# A nanobody against an insect lysozyme

The target is a lysozyme from Sternorrhyncha, possibly a single domain of the full protein.

Target sequence: MMRDPSGQRFLTCAAAAVLLLIASWSSTTTTAGRYVSNLNGNCIRCLCYASTLCNMTVGCLRGYCGPYYLYRDYWREAGQLVLPDDDPDRDQAFVDCALNVECAQKVVENYMVKWGRDCNKDGVTDCDDYARIHFNGREDCSAIENTNFWRRYETCRPVNNRGKFN

Starting nanobody: QVQLVESGGGSVQAGGSLRLSCAASGSTFSDYDMGWYRQAPGKQRELVAAIYRFGSTEYADFVKGRFTISRDNAKNTVYLQMNSLKPEDTAVYYCKAIRSDFVFGEPEEAYWGQGTQVTVSS

The predicted pose of the binder on its target:
Amino acid sequence: MMRDPSGQRFLTCAAAAVLLLIASWSSTTTTAGRYVSNLNGNCIRCLCYASTLCNMTVGCLRGYCGPYYLYRDYWREAGQLVLPDDDPDRDQAFVDCALNVECAQKVVENYMVKWGRDCNKDGVTDCDDYARIHFNGREDCSAIENTNFWRRYETCRPVNNRGKFN
Amino acid sequence: QVQLVESGGGSVQAGGSLRLSCAASGSTFSDYDMGWYRQAPGKQRELVAAIYRFGSTEYADFVKGRFTISRDNAKNTVYLQMNSLKPEDTAVYYCKAIRSDFVFGEPEEAYWGQGTQVTVSS
């Protein structure tokens, strides 16, 4: 209950397909829930790819966990989301959420709801900004173009979405 | 490329303290996970402590609360405060930097310092 402040769509397994359709249907969705400008399915996929090549088996390495390479302070700053019936005060709650791709995706979405902004000052808040925020954390808009993360992000982005994101 | 220079090593009696420093140059220090390793003669290099990009830390079991790793991104420096030193802590201590965005299946970008000798006499 406490994990879903939007009163949200955890009720059915078929909802996963519906949620994907809603997410792919609109970056400006009309359904109840979180809206973040230009944080669409393509953007989320590219953040995953930039982080770990979207590797679902990565586990935890050097304090980073899961396909989005989350760390505990990121998870805390995103609202400490947990798997169903889990307890955010349980020490492993972060790890279990971060290793679950659906839970980790919600953590990223919540993080960008709270901290997303026009980092590169091009007049639009889009996936280029979310990539900077995901890599640098909420307080740092430093350029990331010379990082391996950006190289992977850009490989994912230019084929389908370059004009749409910038 | 990153260059790492350790300092602060030396000789000390058992029970004493030393503070190692590792100054980094040549790249964006704040993008790196940092670690201290040690190697005693005839032994494999082993992790002593790590401090990750966003501040979380990890310690080898043999540290048992005696050492503290810290970093100062403004000074591009990582520190190892070593207290209650024992003769078995005698080793060359190495600083390591690895990019925080390393993923398995890609070449690891890691840099090592030259090492600094720590000698603890009984």

The site combines target loop residues, including Arg62, Tyr64, Tyr69 and Tyr71, with helical residues such as Phe135, Asn136, Asn148, Phe149 and Arg152. Numbering is sequential along each chain and follows no antibody scheme. All structures and binding outcomes here are predictions from a modelled interface, with nothing measured. Each mutant is made from, and compared with, the parent, meaning the best design so far.

## Around target Arg62 and Phe135

The first mutant combines Tyr52Phe in CDR2 with Ile98Val and Ser100Asp in CDR3, and is predicted to bind far worse. In the parent, binder Tyr52 and Ile98 rest against target Arg62, while binder Ser100 grazes Arg62 and nearby aromatic rings. The mutant cannot be placed reliably. A charge among those rings may be costly, but the swaps are not tested separately here.

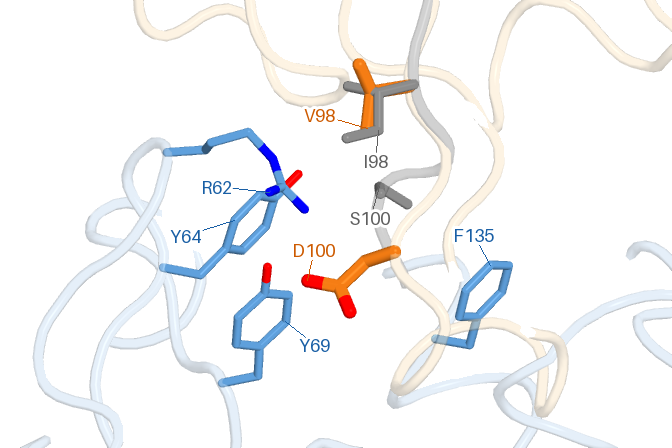
Ser100Asp and Ile98Val overlaid on the parent's pose near target Arg62, Tyr64, Tyr69 and Phe135, with old side chains gray, new ones orange and target residues blue. Dashes in these pictures mark polar contacts in a single prediction; only those that persist from model to model count as bonds in the text.

With Arg53Asn in CDR2 and Arg99Tyr in CDR3, the modelled interaction gets much weaker. Binder Arg53 lies against target Phe135 and hydrogen-bonds to its backbone and to Asn136, whereas binder Arg99 makes only glancing contact. No dependable pose emerges for the mutant. Asparagine may be too short to replace Arg53, though the tyrosine could also contribute.

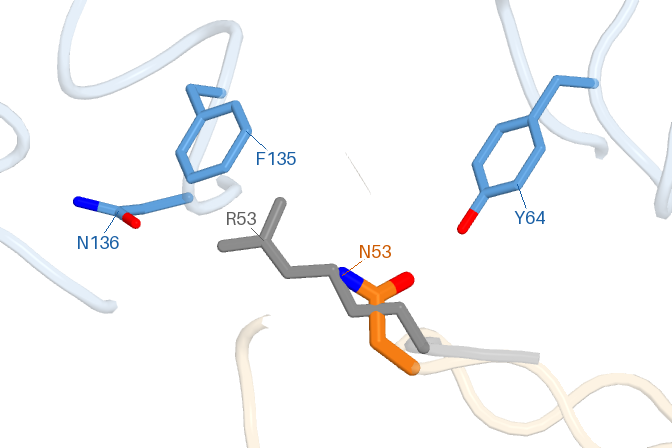
Arg53Asn overlaid on the parent's pose, with target Tyr64, Phe135 and Asn136.

The CDR1 mutant Ser30Lys with Asp31Ile is predicted to bind better. Where serine has no stable partner, binder Lys30 forms a salt bridge with target Asp140 and a hydrogen bond to Ser142. Binder Ile31 keeps the contact with target Phe135, now offering the ring a hydrocarbon surface in place of a charge, and binder Phe54 gains contact with target Tyr64. Either swap could explain the gain, and both are carried forward.

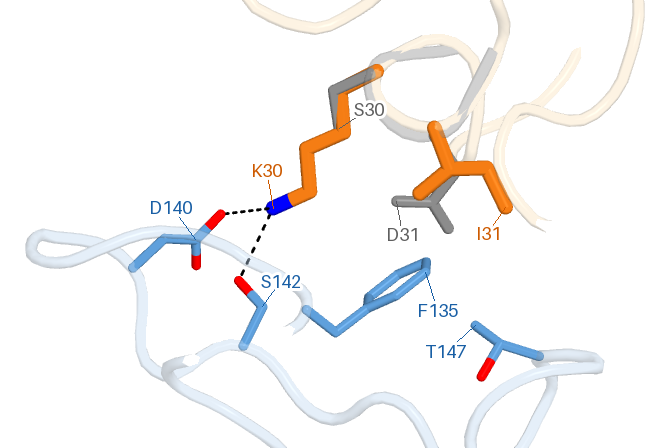
Asp31Ile and Ser30Lys with target Phe135, Asp140, Ser142 and Thr147.

## CDR2 and the target's aromatic residues

Phe54Leu weakens the modelled interaction. Binder Phe54 meets target Tyr64, Tyr71 and Asn136; leucine keeps the latter two and reaches Gly137, but gives up Tyr64. Binder Asp33 also stops packing against target Arg62. A broad, flat ring probably spans the tyrosines better than a branched chain does.

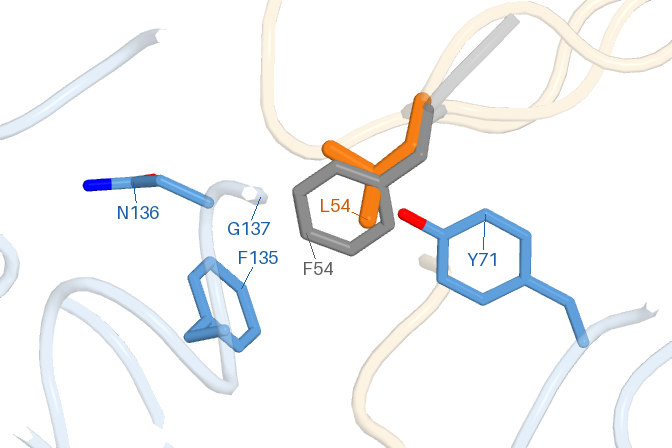
Phe54Leu with target Tyr71, Phe135, Asn136 and Gly137, the parent overlaid on the mutant's pose.

Tyr52Phe alone leaves predicted binding about the same, and is not kept. Either ring lies against target Arg62, so the hydroxyl appears dispensable. Binder Phe102 gains contact with target Leu61, while binder Asp33 loses its packing against Arg62. This swap alone is therefore unlikely to explain the first mutant's decline.

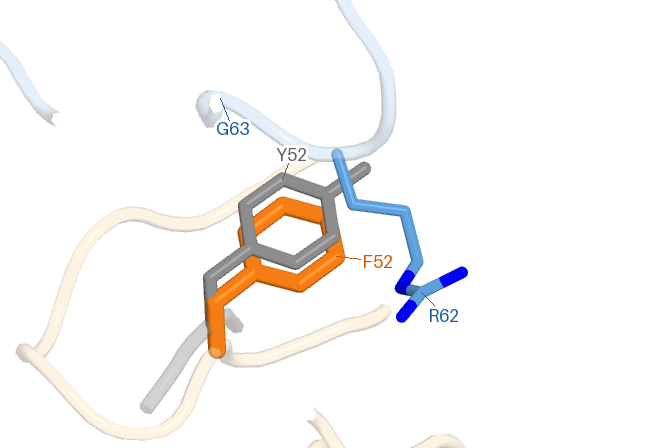
Tyr52Phe beside target Arg62 and Gly63.

A mutant carrying Arg53Leu, Phe54Leu and the CDR3 swap Phe102Leu is far less likely to bind, by the model. It has no reliable pose. Leucine cannot reproduce the hydrogen bond from the Arg53 side chain to the backbone of target Phe135, and Phe54Leu is already unfavorable alone. Those costs may add up, while the role of binder Phe102, which only brushes the target, is unclear.

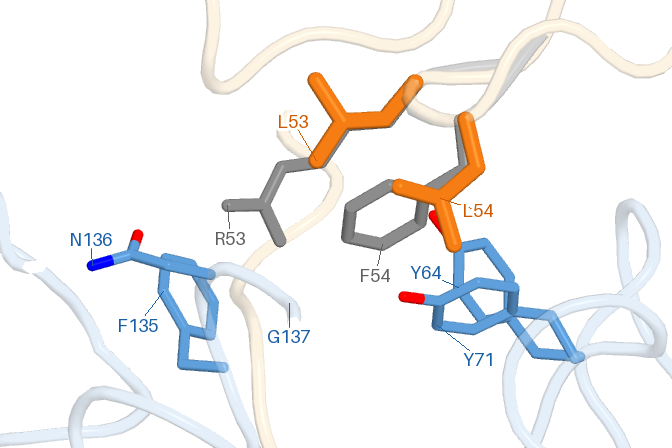
Phe54Leu and Arg53Leu overlaid on the parent's pose, with target Tyr64, Tyr71, Phe135 and Asn136.

Combining Phe54Leu with Phe102Trp and Val103Phe also makes the modelled interaction much weaker. In the parent, binder Val103 sits among target Thr52, Leu53 and Arg152. Larger rings in CDR3 may crowd this area and compound the cost of Phe54Leu, although there is no trustworthy mutant pose to confirm it.

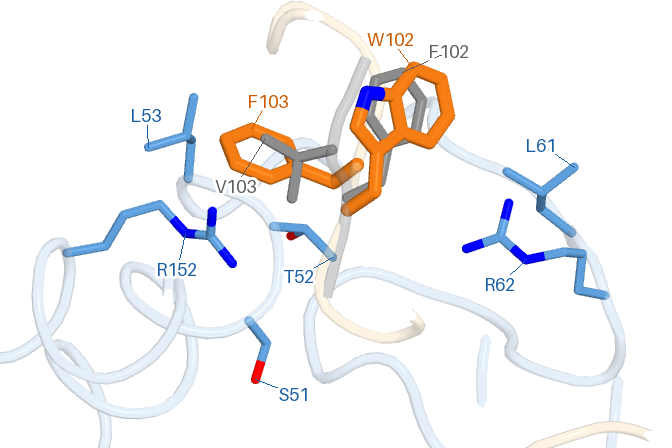
Val103Phe and Phe102Trp overlaid on the parent's pose, with target Thr52, Leu53, Arg62 and Arg152.

## The surface from target Phe135 to Arg152

The single CDR3 swap Asp101Thr is predicted to bind far worse. Binder Asp101 nestles against target Phe135 and Asn148, hydrogen-bonds to the backbone of Asn148 and Phe149, and uses its own backbone to bond with target Arg152. With threonine, the model finds no convincing placement. A carboxylate is well suited to accepting bonds from backbone amides, and a neutral, branched side chain probably cannot copy that arrangement.

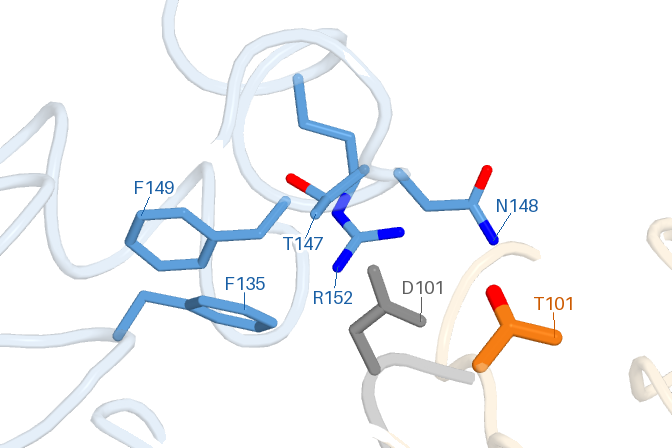
Asp101Thr overlaid on the parent's pose, with target Phe135, Asn148, Phe149 and Arg152.

Ile31Phe with Phe102Tyr leaves the modelled interaction essentially unchanged, so the parent stays. Binder Phe31 retains target Phe135 and adds Thr147, while binder Tyr102 skims target Arg62 and Tyr69 as phenylalanine does. Packing between binder Asp33 and Arg62 is lost. Position 31 seems to accept either hydrophobic side chain.

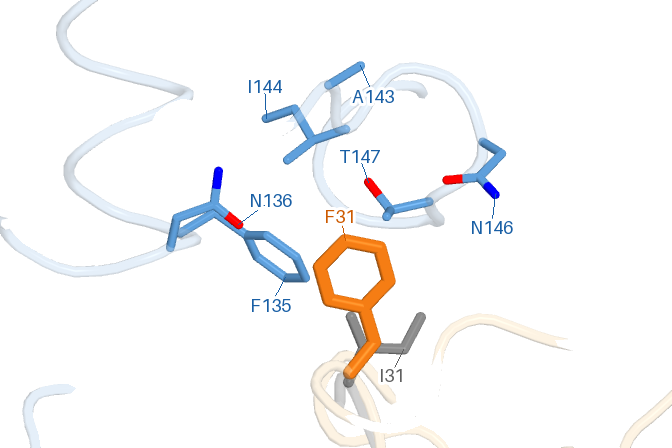
Ile31Phe with target Phe135, Asn136, Asn146 and Thr147.

## The binder loops around target Arg62 and Tyr69

With Phe104Pro in CDR3, the modelled interaction gets stronger. Phenylalanine has no lasting contact here, whereas proline settles against target Val58 and Leu61. The backbone of binder Phe102 now hydrogen-bonds to target Arg62 and Tyr69, and binder Val103 also meets Tyr69. Proline restricts backbone rotation and may hold the loop in a shape that fits the site. This mutant becomes the parent.

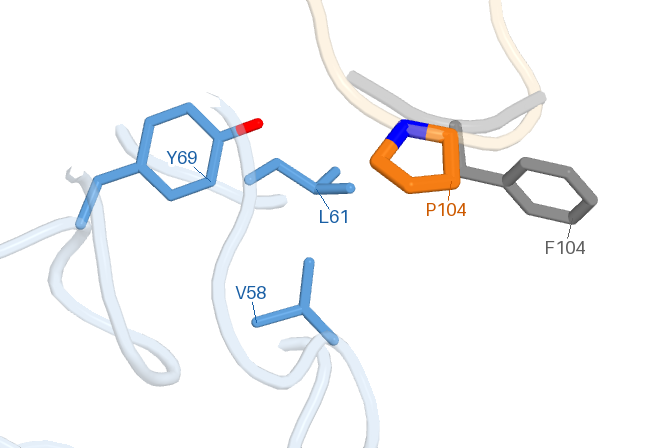
Phe104Pro with target Val58, Leu61 and Tyr69.

Ile98Tyr with Ser100Glu is predicted to bind far worse. Binder Ser100 touches target Tyr64 and bonds through its backbone to Arg62; glutamate instead forms a salt bridge with Arg62 and a backbone bond to target Tyr69. Binder Tyr98 loses isoleucine's faint contact with Arg62. The nanobody shifts, and despite new CDR3 contacts, its Lys30 and Asp33 lose their salt bridges to target Asp140 and Arg62. A new charge pair can apparently cost more than it returns if established ones are displaced.

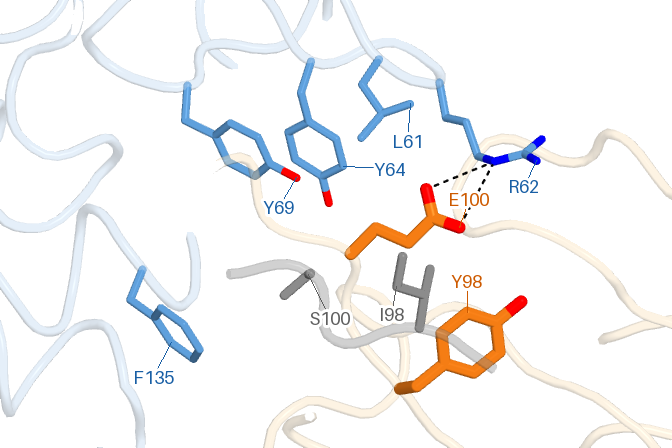
Ser100Glu and Ile98Tyr with target Leu61, Arg62, Tyr64, Tyr69 and Phe135.

Pairing Tyr52Phe with Arg99Ile makes binding less likely, by the model. Binder position 52 stays against target Arg62, and Ile99 trades arginine's light contacts around target Asn146 to Asn148 for a backbone bond to Arg62. Despite gains elsewhere, the bonds from binder Arg53 to target Asn136 and from binder Phe102 to Arg62 disappear. Since Tyr52Phe is neutral in an earlier parent, Arg99Ile is the likelier cause.

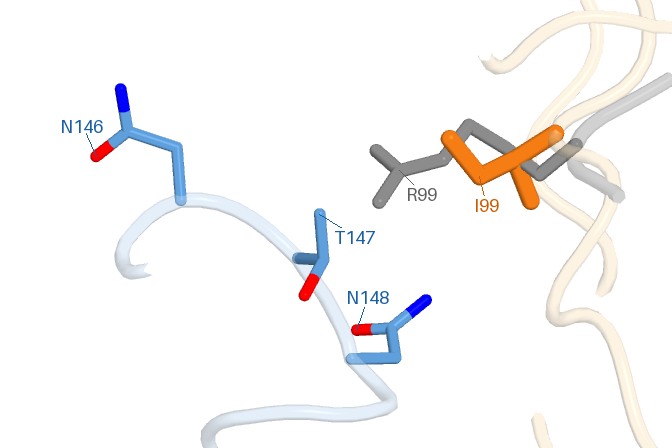
Arg99Ile beside target Asn146, Thr147 and Asn148.

The CDR1 swaps Lys30Asn and Asp33Tyr greatly weaken the modelled interaction. Binder Asn30 hardly reaches target Asp140 and no longer bonds to Ser142. Binder Tyr33 still lies against target Arg62 and Tyr64, but without aspartate's salt bridge and hydrogen bond, and CDR3 loses hydrogen bonds as well. Removing complementary charges is the probable cause, though the share of each swap is unknown.

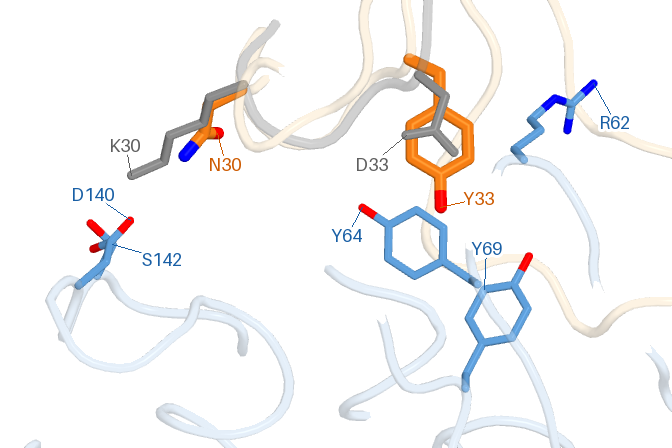
Asp33Tyr and Lys30Asn with target Arg62, Tyr64, Asp140 and Ser142.

## The center of CDR3 and its surroundings

Asp101Tyr is predicted to bind far worse. The mutant yields no reliable pose. A bulky phenol replaces the carboxylate that bonds to the backbone of target Asn148 and Phe149. Crowding is possible, but the much smaller threonine also fares badly, which suggests that losing aspartate's bonding is the shared problem.

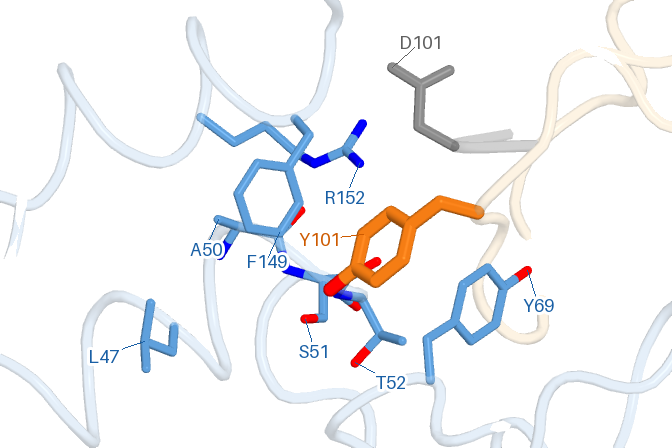
Asp101Tyr overlaid on the parent's pose, with target Ser51, Thr52, Tyr69, Phe149 and Arg152.

Ser100Leu with Asp101Ile is much less likely to bind, by the model. Its placement is again uncertain. Isoleucine offers no side-chain hydrogen bonds to the target backbone, in keeping with the sensitivity of position 101. Leucine may also fit poorly where serine meets target Tyr64, but its effect is not isolated.

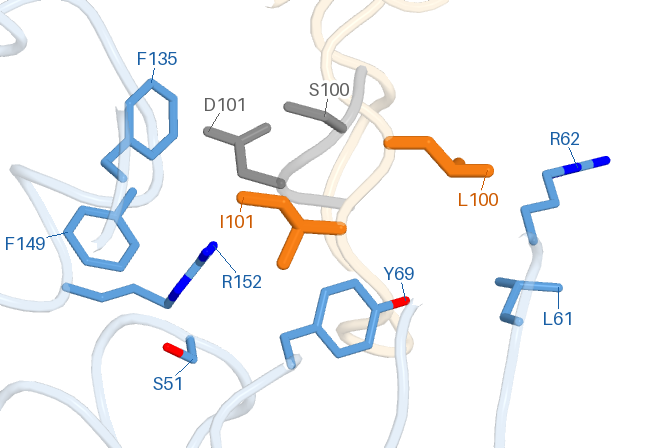
Asp101Ile and Ser100Leu with target Arg62, Tyr69, Phe135, Phe149 and Arg152.

The mutant with Tyr52Ile, Phe102Gly and Ala110Asp is predicted to bind better. Binder Ile52 keeps tyrosine's contact with target Arg62 and adds Tyr64 and Tyr71. Binder Gly102 gives up Arg62 but retains its backbone bond to target Tyr69, and position 110 has no stable target contact before or after. A backbone bond to Arg62 passes from binder Ser100 to Arg99, while binder Arg53 and Pro104 lose target Asn136 and Leu61, respectively. Broader packing by Ile52 is a plausible but unproven reason for the gain, and all three swaps are carried forward.

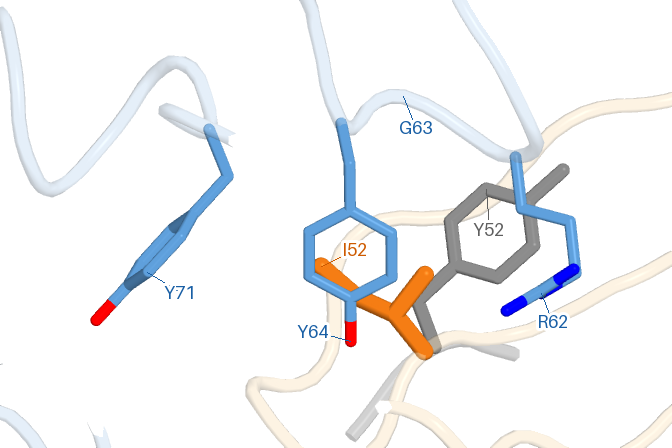
Tyr52Ile with target Arg62, Gly63, Tyr64 and Tyr71.

Ser100Thr makes no appreciable difference to predicted binding and is not retained. Both side chains only graze target Arg62, Tyr64 and Phe135. Binder Asp101 and Pro104 gain packing while CDR3 loses some hydrogen bonds, and these changes may offset each other.

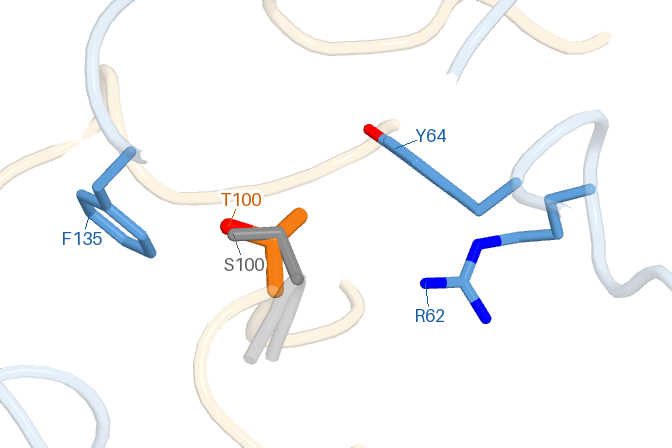
Ser100Thr with target Arg62, Tyr64 and Phe135.

With Ser100Gly and Asp101Glu, the modelled interaction gets weaker. Binder Gly100 stays in marginal contact, while Glu101 merely brushes target Phe135 and Arg152 and makes none of aspartate's hydrogen bonds. Binder Ile31 also leaves Phe135, and binder Arg99 and Gly102 lose their backbone bonds. Glutamate preserves the charge but is longer, so reach seems to matter, although glycine may also loosen the loop.

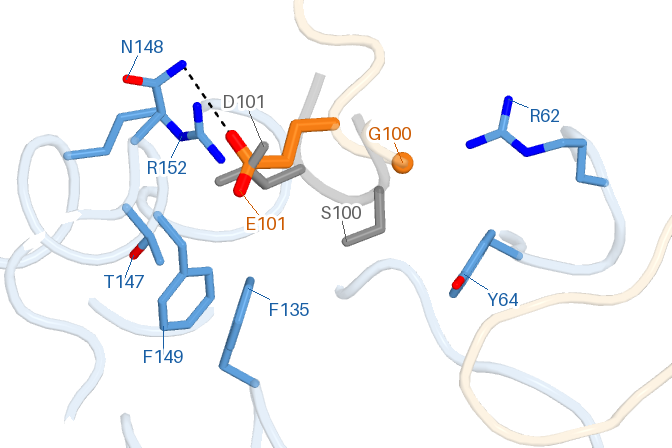
Asp101Glu and Ser100Gly with target Arg62, Phe135, Asn148, Phe149 and Arg152.

## The whole interface

The best design carries Ser30Lys, Asp31Ile, Tyr52Ile, Phe102Gly, Phe104Pro and Ala110Asp. It is predicted to bind far better than the starting nanobody, and its interface is modelled with confidence.

Final sequence: QVQLVESGGGSVQAGGSLRLSCAASGSTFKIYDMGWYRQAPGKQRELVAAIIRFGSTEYADFVKGRFTISRDNAKNTVYLQMNSLKPEDTAVYYCKAIRSDGVPGEPEEDYWGQGTQVTVSS

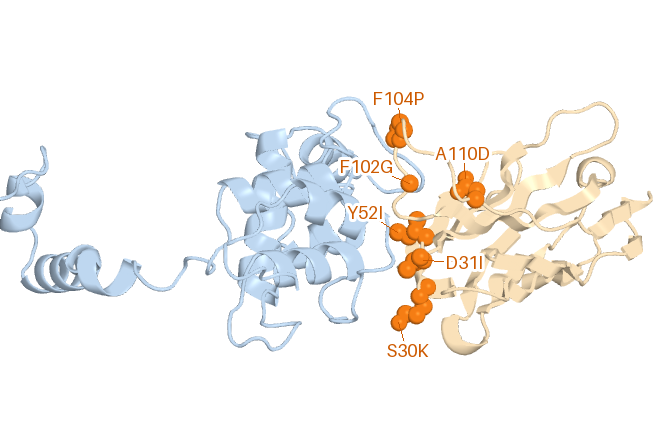
The final complex, with the target pale blue, the binder pale orange and side chains that differ from the start as orange spheres.

The predictions most clearly favor aspartate at binder position 101, bonded to the backbone of target Asn148 and Phe149. They also favor complementary charges in CDR1, with Lys30 facing target Asp140 and Asp33 facing target Arg62. Binder Glu106 pairs with target Arg151 and Arg152, though no swap tests it.

For packing, the model prefers Phe54 against target Tyr64 and Tyr71, and proline at binder position 104, probably to shape CDR3. Evidence from combined swaps supports a hydrophobic residue at 31 and arginine at 53 against target Phe135, along with isoleucine at 52, arginine at 99 and a compact valine at 103. Binder position 102 can work through its backbone alone, and position 100 accepts serine or threonine.

The predictions argue against replacing binder Asp101, trading Phe54 for leucine or removing the CDR1 salt bridges. Large or acidic side chains at position 100 also warrant caution, since every mutant carrying one, always alongside other swaps, is predicted to bind far worse.